# Minibinder replacements against a Synechococcales GNAT family N-acetyltransferase

Target, the GNAT family N-acetyltransferase: MTQESIRLSPVQPEQLDQLMPLVAAFYAHFGYSYDNDRKRSLLETFLNDGNSGRLWFIVNSDAPVGYVLIAFSFSLEMEGRIAFVDELFIAPEGRSKGTGAWALSLAEAACRELGVGTLRLEAEADNLRAAALYLRQGYGDLGRRLLSKSLDQPNHRPEDT

Starting binder: MARELDDRESPNLKLKRRTRDDEGRIIIVAILTARNEDGDAHEYDAYLIWDKNGDIYLKIIDE

This is the structural model for those sequences.
């Protein structure tokens, strides 16, 4: 039995066309809305700003089988640079034993070298298998709610104006 | 939005000492705990390598 070799390979701007099918598959798998041209443009902006984060292909043997997007932030509470695993996706053909966990471990080591002191992620509340994996990898549940509000434009307001 | 992971072969890496080689690669000496084909946990010496092309990978040190 040959052990599979996982590596992270940085996505270069000229490789975005190679990346986009994987992004599309991620959004389709979870039923998220997806606009390919808009996502591609956002990723170009992301890649041009090294302070935004990092974006890697997950390569198994010789083939890209997924990607990981790390977003940087600052936290006074965590006393410095922190990061979020914003997206982590392995396409079905790349899913072997531990591929995602290996990719996460490599990204954690890379983040440490980039001065990240805390790495955070969100797991869907009903995805108990992923939550168990993250706990074994040393992630702790903070017990906080993540609350979100859109600021792009106001909701329709039948009574306020 | 981390998603589906298969957890049965999860690695355990303890990162130790960081250095650079003559080519400017970042080399992190590590200990990998993993199960062999018989299911027994074993510790392996390893290098975690971040090379000049930006690729990040693990190289197990063969004894």
């Amino acid at each position: 039995m040959t052990q599979e070799s996982i590596r992270l390979s940085p996505v270069q701007p000229e490789q975005l066309d190679q990346l986009m099918p994987l992004v599309a598959a991620f959004y389709a798998h979870f039923g998220y809305s997806y606009d390919n041209d808009r996502k591609r443009s956002l990723l170009e902006t992301f890649l041009n700003d090294g302070n935004s984060g990092r974006l890697w292909f997950i390569v198994n043997s010789d083939a890209p089988v997924g990607y990981v997007l790390i977003a940087f932030s600052f936290s006074l509470e965590m006393e410095g640079r922190i990061a979020f695993v914003d997206e982590l996706f392995i396409a079905p053909e790349g899913r072997s034993k531990g591929t995602g966990a290996w990719a996460l471990s490599l990204a954690e080591a890379a983040c440490r070298e980039l001065g990240v002191g805390t790495l955070r992620l969100e797991a869907e509340a009903d995805n108990l298998r992923a939550a168990a994996l993250y706990l074994r990898q040393g992630y702790g549940d903070l017990g906080r709610r993540l609350l979100s509000k859109s600021l792009d434009q106001p909701n329709h307001r039948p009574e306020d104006t | 939005m981390a998603r589906e992971l298969d957890d049965r072969e999860s690695p355990n890496l303890k990162l130790k000492r960081r250095t650079r080689d003559d080519e400017g690669r970042i080399i992190i000496v590590a200990i990998l705990t993993a199960r062999n084909e018989d299911g027994d946990a074993h510790e392996y010496d390893a290098y975690l390598i971040w090379d000049k092309n930006g690729d990040i990978y693990l190289k197990i040190i063969d004894e």

All structures and binding changes described here were computed by a structure prediction model, and none was measured.

## 1. p.Ile28Ala + p.Gly54Gln + p.Ile60Val

In the starting binder, the initial reference, three strand positions changed. Ile28 had rested against target Glu113 and Ile60 against target Gln3, while Gly54 only grazed target Leu8, Pro10 and Trp56.

This candidate's predicted binding underperformed the reference. The model could not place it reliably, so there were no new contacts to read. Trimming the isoleucines may have removed useful surface, or glutamine may have been awkward where glycine's flexibility was needed.

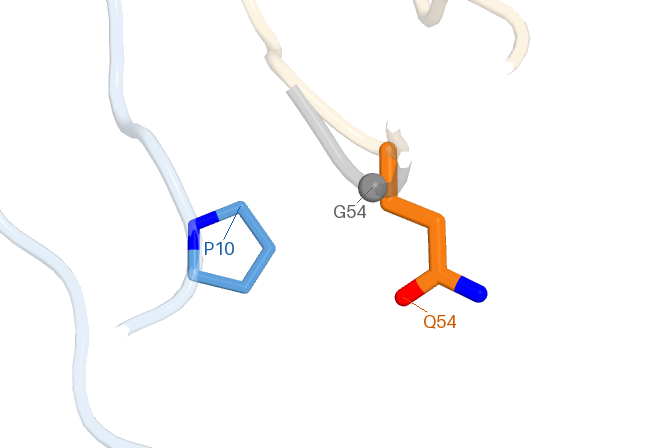
Binder p.Gly54Gln beside target Pro10, with the old residue in gray, the new one in orange and the target in blue. These views use one predicted model apiece and draw its polar contacts as dashes; the discussion ignores those that don't recur across predictions.

## 2. p.Asp6Leu + p.Leu48Phe

Binder Asp6, in the helix, had only brushed the target around Ser96 to Gly98, Ala101 and Arg129. Leu48, on the third strand, lay against Leu106 and Ala109 of a target helix.

All told, this candidate was predicted to bind far more strongly, and it became the reference. The binder shifted, with Leu6 meeting target Ser5, Ile6 and Trp102, and Phe48 extending its reach to target Ala110. Alanines leave room on a helix face for a broad ring, and leucine suits nonpolar neighbors better than aspartate does. Either replacement, or both, could have supplied the gain.

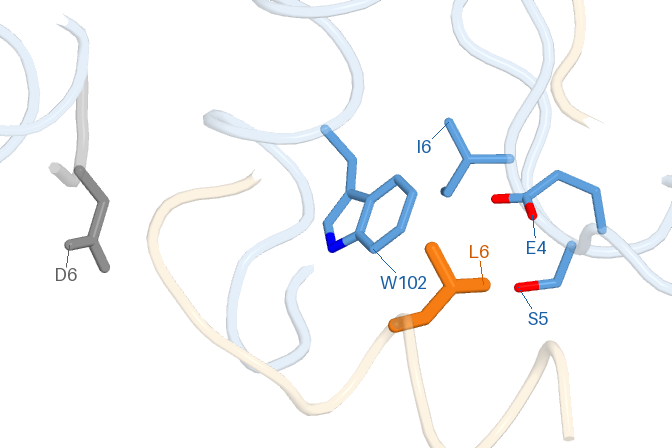
Binder p.Asp6Leu near target Ser5, Ile6 and Trp102, with the old binder laid onto the new pose.

## 3. p.Arg18Ala + p.Lys59Glu

On the binder's first strand, Arg18 formed a salt bridge with target Glu113. Lys59, on the fourth, had no lasting contact.

After these replacements, the binder was predicted to hold the target more loosely than the reference did. Ala18 scarcely reached Glu113, Glu59 found no partner, and in the shifted pose binder Leu6 left target Trp102. The lost charge pair was the simplest explanation, though the charge reversal at 59 may have contributed.

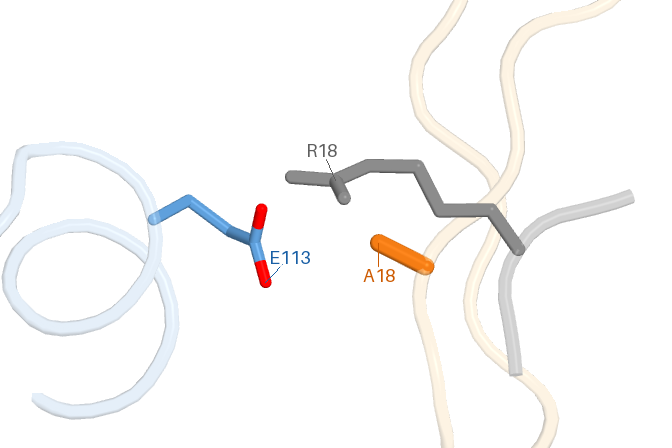
Binder p.Arg18Ala opposite target Glu113.

## 4. p.Pro11Thr + p.Leu13Phe

Both positions lay on the binder's first strand. Pro11 sat against target Ala101 and Trp102, with a backbone hydrogen bond to Gln137, while Leu13 skimmed target Ser105, Ala109 and Arg112.

The candidate's computed binding fell short of the reference. Thr11 lost Ala101, and Phe13 settled against Trp102 and Ser105. The binder moved, gaining some contacts, but its Leu15, Leu32 and Phe48 lost target Ala109, Trp102 and Ala110, respectively. Accommodating the new ring may have disturbed the existing fit.

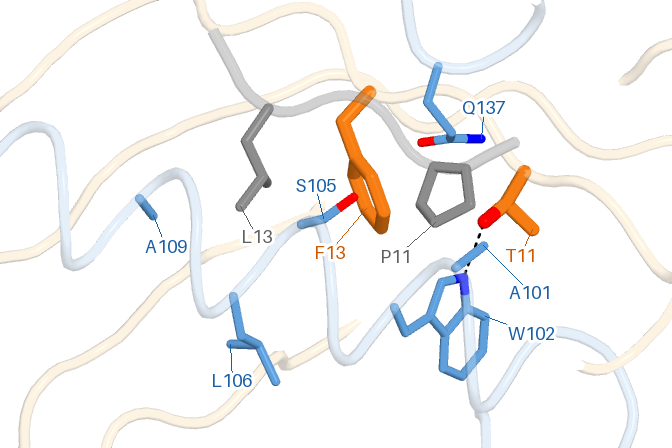
Binder p.Pro11Thr + p.Leu13Phe with target Ala101, Trp102, Ser105 and Gln137.

## 5. p.Trp50Asn + p.Ile56Phe

Binder Trp50, on the third strand, covered target Trp56, Ala110, Glu113 and Leu114. Binder Ile56, on the fourth, paired its backbone with target Leu8 and nestled among Leu8, Trp56 and Leu106.

Overall, this candidate was predicted to bind far more weakly, and no dependable arrangement of the complex emerged. Small, polar asparagine probably could not cover the greasy patch that tryptophan had, and phenylalanine may have crowded the strand pairing.

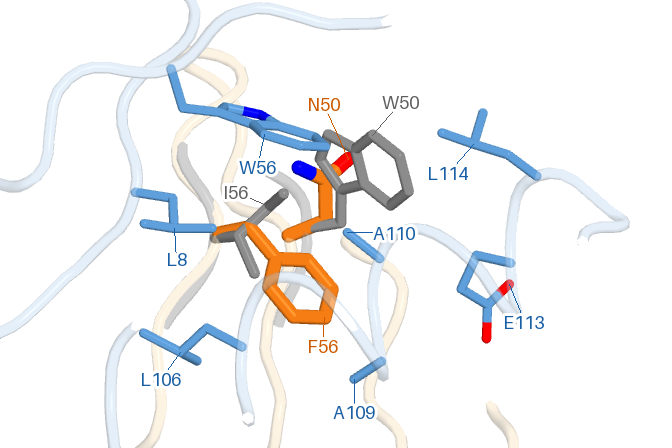
Binder p.Trp50Asn + p.Ile56Phe among target Leu8, Trp56, Leu106, Ala110 and Leu114.

## 6. p.Ser10Met + p.Ile28Arg + p.Leu32Val

Binder Ser10, on the first strand, lightly touched target Arg136 and Gln137. On the second strand, Ile28 leaned on target Glu113 and Leu32 on target Trp102.

With these replacements, the modelled grip was much looser than the reference's. Met10 reached target Ala101, Leu133, Tyr134 and Gln137, Arg28 formed a salt bridge with Glu113, and Val32 kept Trp102. Yet the binder shifted, parting its Leu6 from Trp102 and its Phe48 from target Ala110. The attractive new contacts apparently came at the expense of a better overall seating.

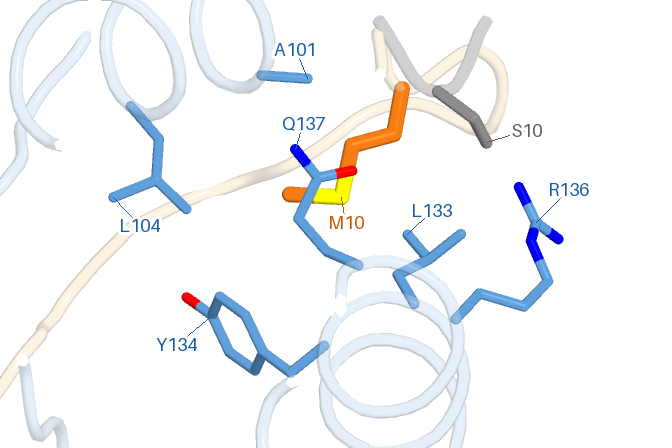
Binder p.Ser10Met near target Ala101, Leu133, Tyr134 and Gln137.

## 7. p.Leu6Phe + p.Asp7Lys

In the binder's helix, Leu6 touched target Ser5, Ile6 and Trp102, while Asp7 lay just within reach of target Lys97.

Predicted binding for this candidate underperformed the reference. Phe6 kept Ser5 and Trp102 but lost Ile6, and Lys7 remained at the fringe of Lys97. A rigid ring may have fitted less well than leucine, and neighboring positive charges would not have helped.

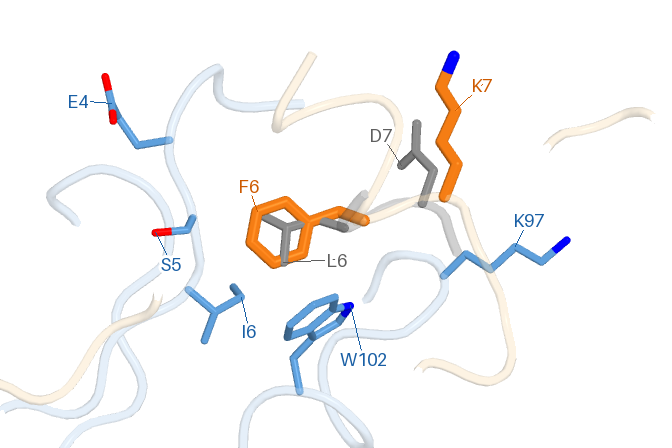
Binder p.Leu6Phe + p.Asp7Lys beside target Ser5, Ile6, Lys97 and Trp102.

## 8. p.Arg8Phe + p.Leu13Ala

Arg8, in the loop after the binder's helix, grazed target Lys97, Gly98 and Trp102. Binder Leu13 made only light contact with target Ser105, Ala109 and Arg112.

Taken together, the replacements were predicted to weaken binding greatly. Phe8 lodged against target Gly100, Ala101 and Leu133, while Ala13 lost touch. As the pose shifted, binder Leu15 left target Ala109 and Phe48 left Ala110. The same losses had appeared in candidate 4, suggesting that Leu13 helped seat the sheet, although Phe8 could also have pulled it aside.

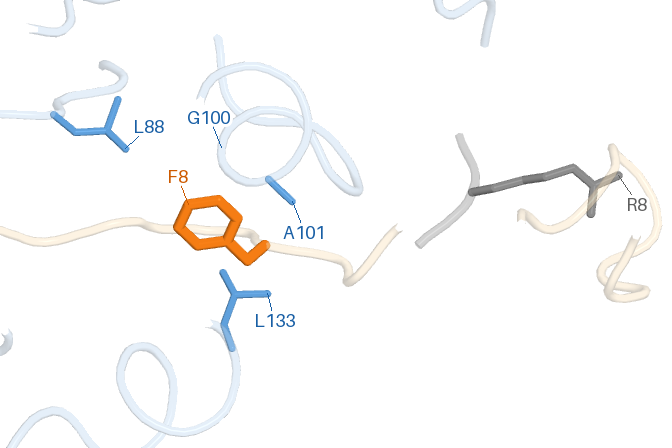
Binder p.Arg8Phe near target Gly100, Ala101 and Leu133, with the old binder laid onto the new pose.

## 9. p.Glu9Ala + p.Trp50Ile + p.Leu58Val

Binder Glu9, on the first strand, brushed target Lys97. Trp50 spanned target Trp56, Ala110, Glu113 and Leu114, and Leu58, on the fourth strand, met target Trp102 and Leu106.

After these changes, the binder was expected to hold on less tightly than the reference. The pose moved, Ala9 grazed target Ala101, Val58 retained only Trp102, and Ile50 made no persistent contact. Losing the tryptophan was the likeliest cost, since even a hydrophobic substitute failed to reach its patch.

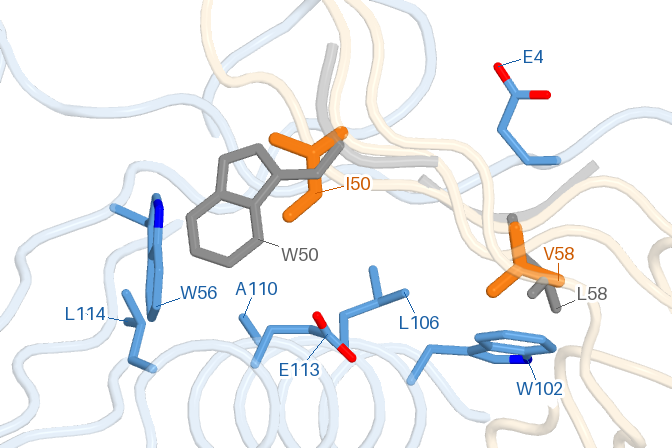
Binder p.Trp50Ile + p.Leu58Val with target Trp56, Trp102, Leu106, Ala110 and Leu114.

## 10. p.Arg3Ile + p.Ile56Met

Arg3, in the binder's helix, had no consistent partner. Binder Ile56 joined its backbone to target Leu8 and set its side chain among Leu8, Trp56 and Leu106.

This candidate's computed binding fell far below the reference, and its position on the target was uncertain. As in candidate 5, Ile56 had been replaced. Its β-branched shape favors a strand and may have supported the pairing better than methionine or phenylalanine, though neither was tried alone.

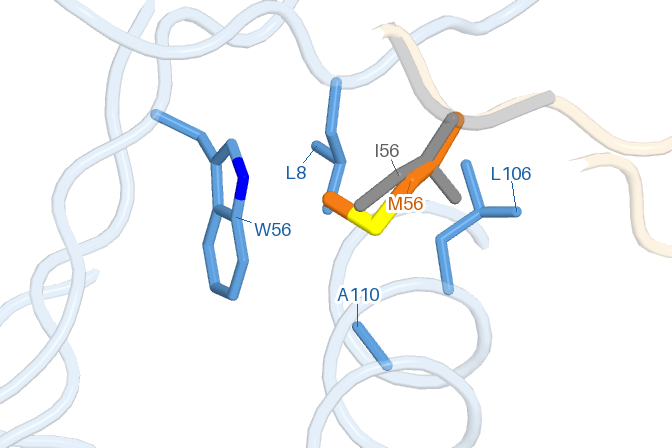
Binder p.Ile56Met among target Leu8, Trp56, Leu106 and Ala110.

## 11. p.Arg8Ala + p.Pro11Val

Binder Arg8 hovered near target Lys97, Gly98 and Trp102. Pro11 rested on target Ala101 and Trp102, its backbone hydrogen-bonded to Gln137.

All told, this candidate was predicted to bind more strongly, and it became the reference. Ala8 stayed peripheral, while Val11 kept proline's contacts and added target Ser105, including a backbone hydrogen bond. Binder Leu5 and Glu9 gained backbone hydrogen bonds to target Trp102 and Arg136, respectively, although Leu6 and Ile56 lost some packing. Valine offers the backbone NH that proline lacks, plus a nonpolar side chain that threonine only partly matches. Removing arginine near Lys97 may also have helped.

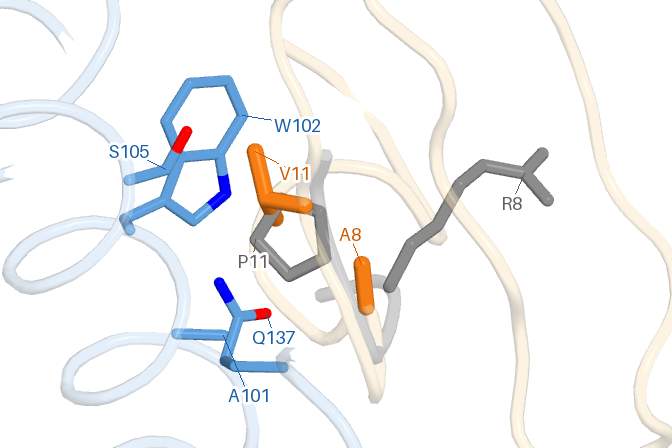
Binder p.Arg8Ala + p.Pro11Val with target Ala101, Trp102, Ser105 and Gln137.

## 12. p.Ala8Glu + p.Tyr57Met

Binder Ala8 lay loosely beside target Lys97, Gly98 and Ala101. Tyr57, on the fourth strand, leaned against target Glu4 and Arg7.

With this pair, the predicted hold was far looser than the reference's. Glu8 made a backbone hydrogen bond to target Arg136, and Met57 kept only Arg7. The binder shifted and its N-terminus found new partners, but the bonds just gained by Leu5 and Glu9 disappeared. Position 8 may have favored a small residue, and tyrosine's flat ring may have been missed.

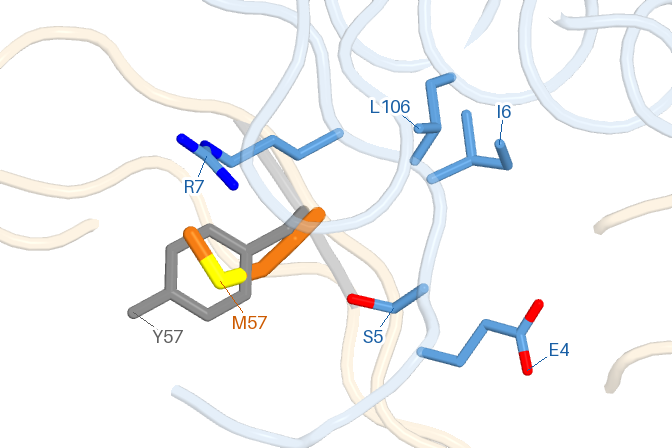
Binder p.Tyr57Met beside target Glu4 and Arg7.

## 13. p.Met1Leu + p.Thr19Ser + p.Leu58Val

Neither the binder's terminal Met1 nor its first-strand Thr19 had a stable contact. Leu58 touched target Trp102 and hydrogen-bonded through its backbone to target Ser5.

This candidate's predicted binding outperformed the reference, which it replaced. Leu1 reached Trp102, Ser19 remained unengaged, and Val58 kept Trp102 but lost the bonds to Ser5. Binder Lys59 and Ile60 also let go of the target's N-terminus. Extra cover for Trp102 may have outweighed those losses. Val58 had also appeared in the weaker-ranked candidate 9, so its own contribution was unclear.

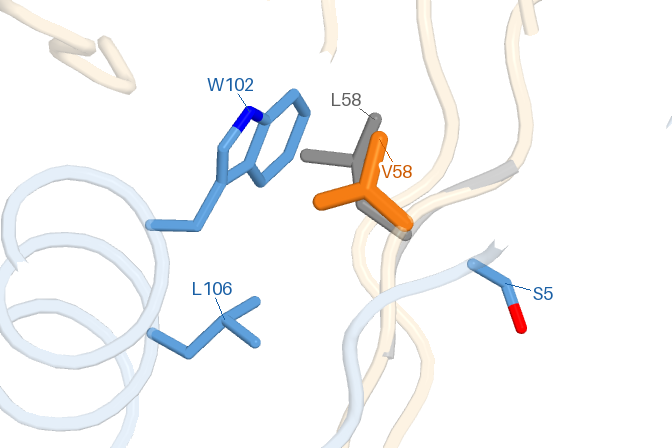
Binder p.Leu58Val near target Ser5, Trp102 and Leu106.

## 14. p.Ser10Asp + p.Arg18Gln + p.Lys59Ile

Binder Ser10 now lay against target Arg136, Arg18 paired with target Glu113, and Lys59 had no regular partner.

On balance, the candidate was predicted to bind much more weakly. Asp10 touched Arg136 without forming a salt bridge, Gln18 lost Glu113, and Ile59 grazed target Thr2 and Gln3. Binder Leu5 lost its packing against target Trp102, and Phe48 left Ala110. Together with candidate 3, this suggested that position 18 needed its positive charge.

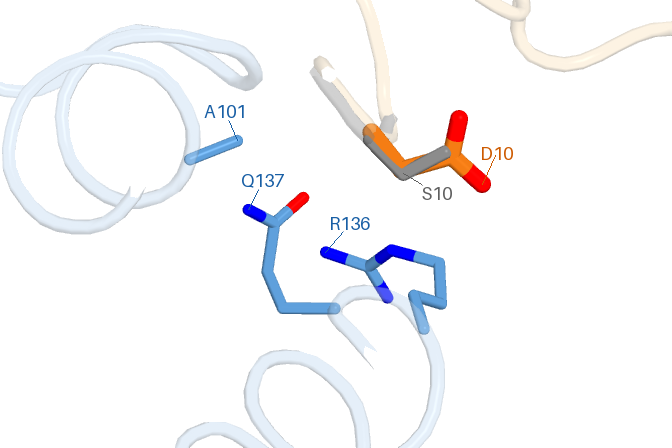
Binder p.Ser10Asp with target Ala101, Arg136 and Gln137.

## 15. p.Leu6Phe + p.Asp55Tyr

Binder Leu6 now touched target Glu4 and shared a backbone hydrogen bond with Gly98. Asp55, on the fourth strand, formed a salt bridge with target Arg7 and a hydrogen bond with Ser9.

After these replacements, the computed hold was far looser than the reference's, with no trustworthy placement. Phe6 had accompanied a milder decline in candidate 7, on an earlier reference. That cast suspicion on Tyr55, which lacked the charge to pair with Arg7.

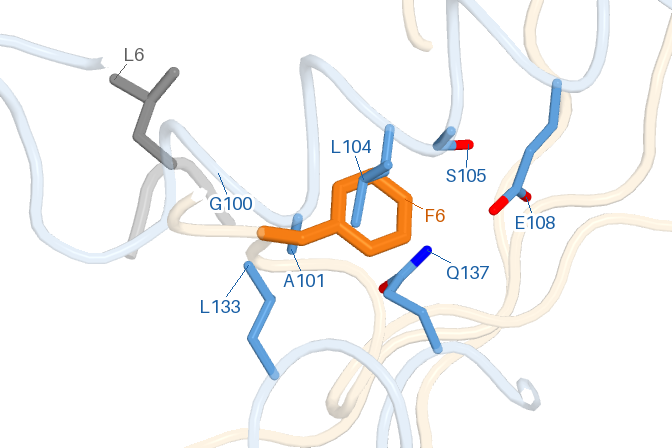
Binder p.Leu6Phe near target Ala101, Leu104, Ser105 and Leu133, with the variant laid onto the earlier design's pose.

## 16. p.Asp7Glu + p.Leu13Glu + p.Leu15Ile

Binder Asp7 rested against target Lys97. On the first strand, Leu13 made a backbone hydrogen bond to target Arg112, and Leu15 covered target Ala109.

The candidate's modelled binding underperformed the reference by a wide margin. Glu7 kept Lys97, and Ile15 traded Ala109 for Arg112. Glu13 gained a salt bridge with Arg112 and a hydrogen bond to target Ser105, but came close to the like-charged target Glu108. Despite small gains elsewhere, binder Val11 lost target Ala101 and its Ser105 bond, and Phe48 lost Ala110. Repulsion and poorer seating probably outweighed the new charge pair.

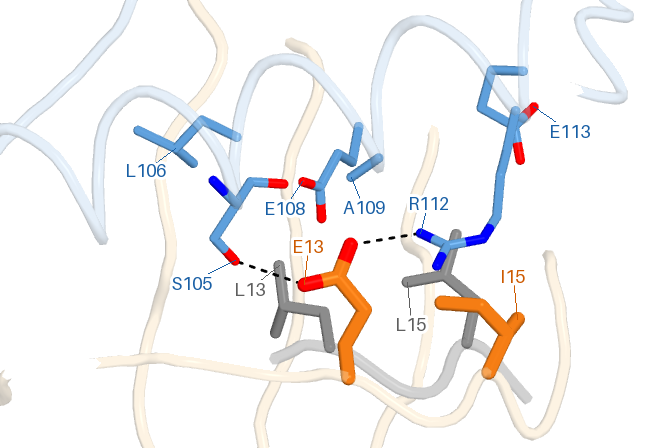
Binder p.Leu13Glu + p.Leu15Ile along target Ser105, Glu108, Ala109 and Arg112.

## 17. p.Asp7Trp + p.Val58Leu

Asp7, in the binder's helix, touched target Lys97, and Val58, in its sheet, touched target Trp102.

All told, this candidate was predicted to bind more weakly. Trp7 stayed against Lys97, while the restored Leu58 reached both Trp102 and target Leu106. The contacts did not explain the decline. Losing a negative charge near Lys97 might have mattered, but glutamate had kept that charge in candidate 16 without rescuing it.

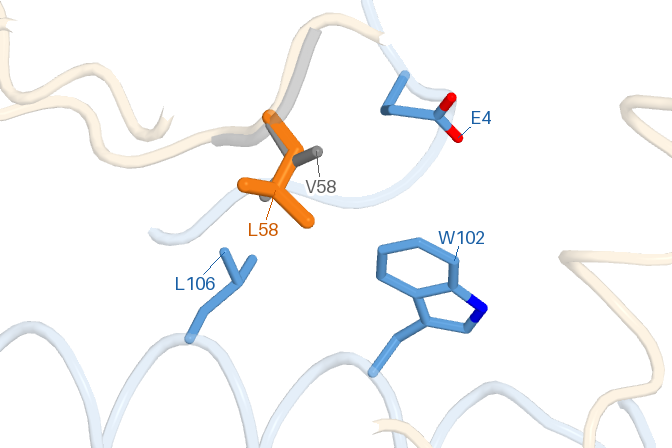
Binder p.Val58Leu with target Glu4, Trp102 and Leu106.

## 18. p.Val11Asn + p.Asp55Glu

Binder Val11 fitted against target Ala101, Trp102 and Ser105, with backbone hydrogen bonds to Ser105 and Gln137. Asp55 engaged target Arg7 and Ser9.

After this pair, the binder was predicted to hold on far more loosely than the reference. Asn11 kept the backbone bonds and swapped packing against Ser105 for another hydrogen bond. Glu55 retained Ser9 but lost Arg7, and binder Asp7 and Glu9 lost packing with target Lys97 and Arg136. Glutamate was perhaps too long for the salt bridge, and asparagine too polar beside Trp102.

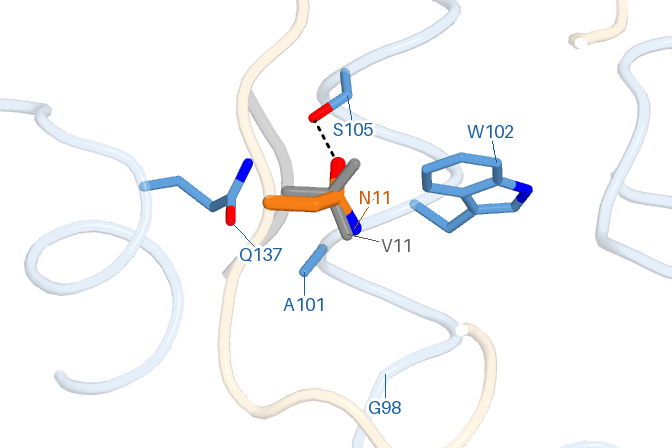
Binder p.Val11Asn among target Ala101, Trp102, Ser105 and Gln137.

## What the predictions favored

Candidate 13 was the best design overall, with a confidently modelled interface and far better predicted binding than the start. It carried p.Met1Leu + p.Asp6Leu + p.Arg8Ala + p.Pro11Val + p.Thr19Ser + p.Leu48Phe + p.Leu58Val.

Final binder: LARELLDAESVNLKLKRRSRDDEGRIIIVAILTARNEDGDAHEYDAYFIWDKNGDIYVKIIDE

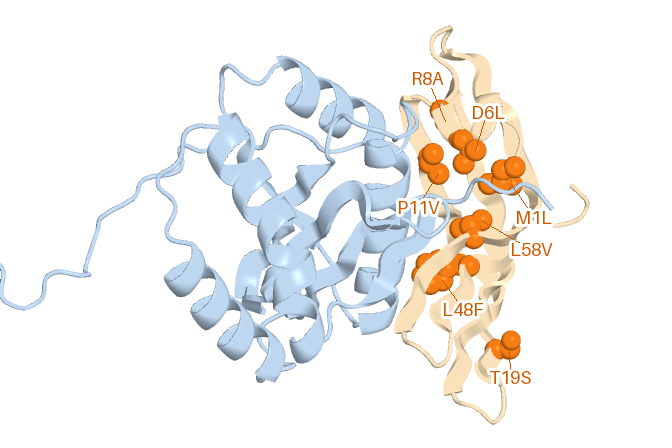
The final complex, with the target in pale blue, the binder in pale orange and side chains differing from the start as orange spheres.

Because replacements always came in groups, each preference remained an inference. The predictions favored nonpolar cover along the target helix from Ala101 to Leu114. Binder Leu1, Leu5, Val11, Leu32 and Val58 gathered around target Trp102, Leu15 and Phe48 lay over target Ala109, and the large ring of binder Trp50 bridged target Trp56, Ala110 and Leu114. Beside this, β-branched binder Ile56 paired with the target strand at Leu8.

At the edges, the model favored a positive binder Arg18 opposite target Glu113 and a short, negative Asp55 opposite target Arg7 and Ser9. It also preferred small residues at binder positions 8 and 10, and leucine at 6 and 13.

The predictions argued against shrinking binder position 50, reshaping 56, making 11 polar or breaking those salt bridges. They also disfavored adding contacts at the cost of the binder's seating, a loss often signalled by binder Phe48 leaving target Ala110.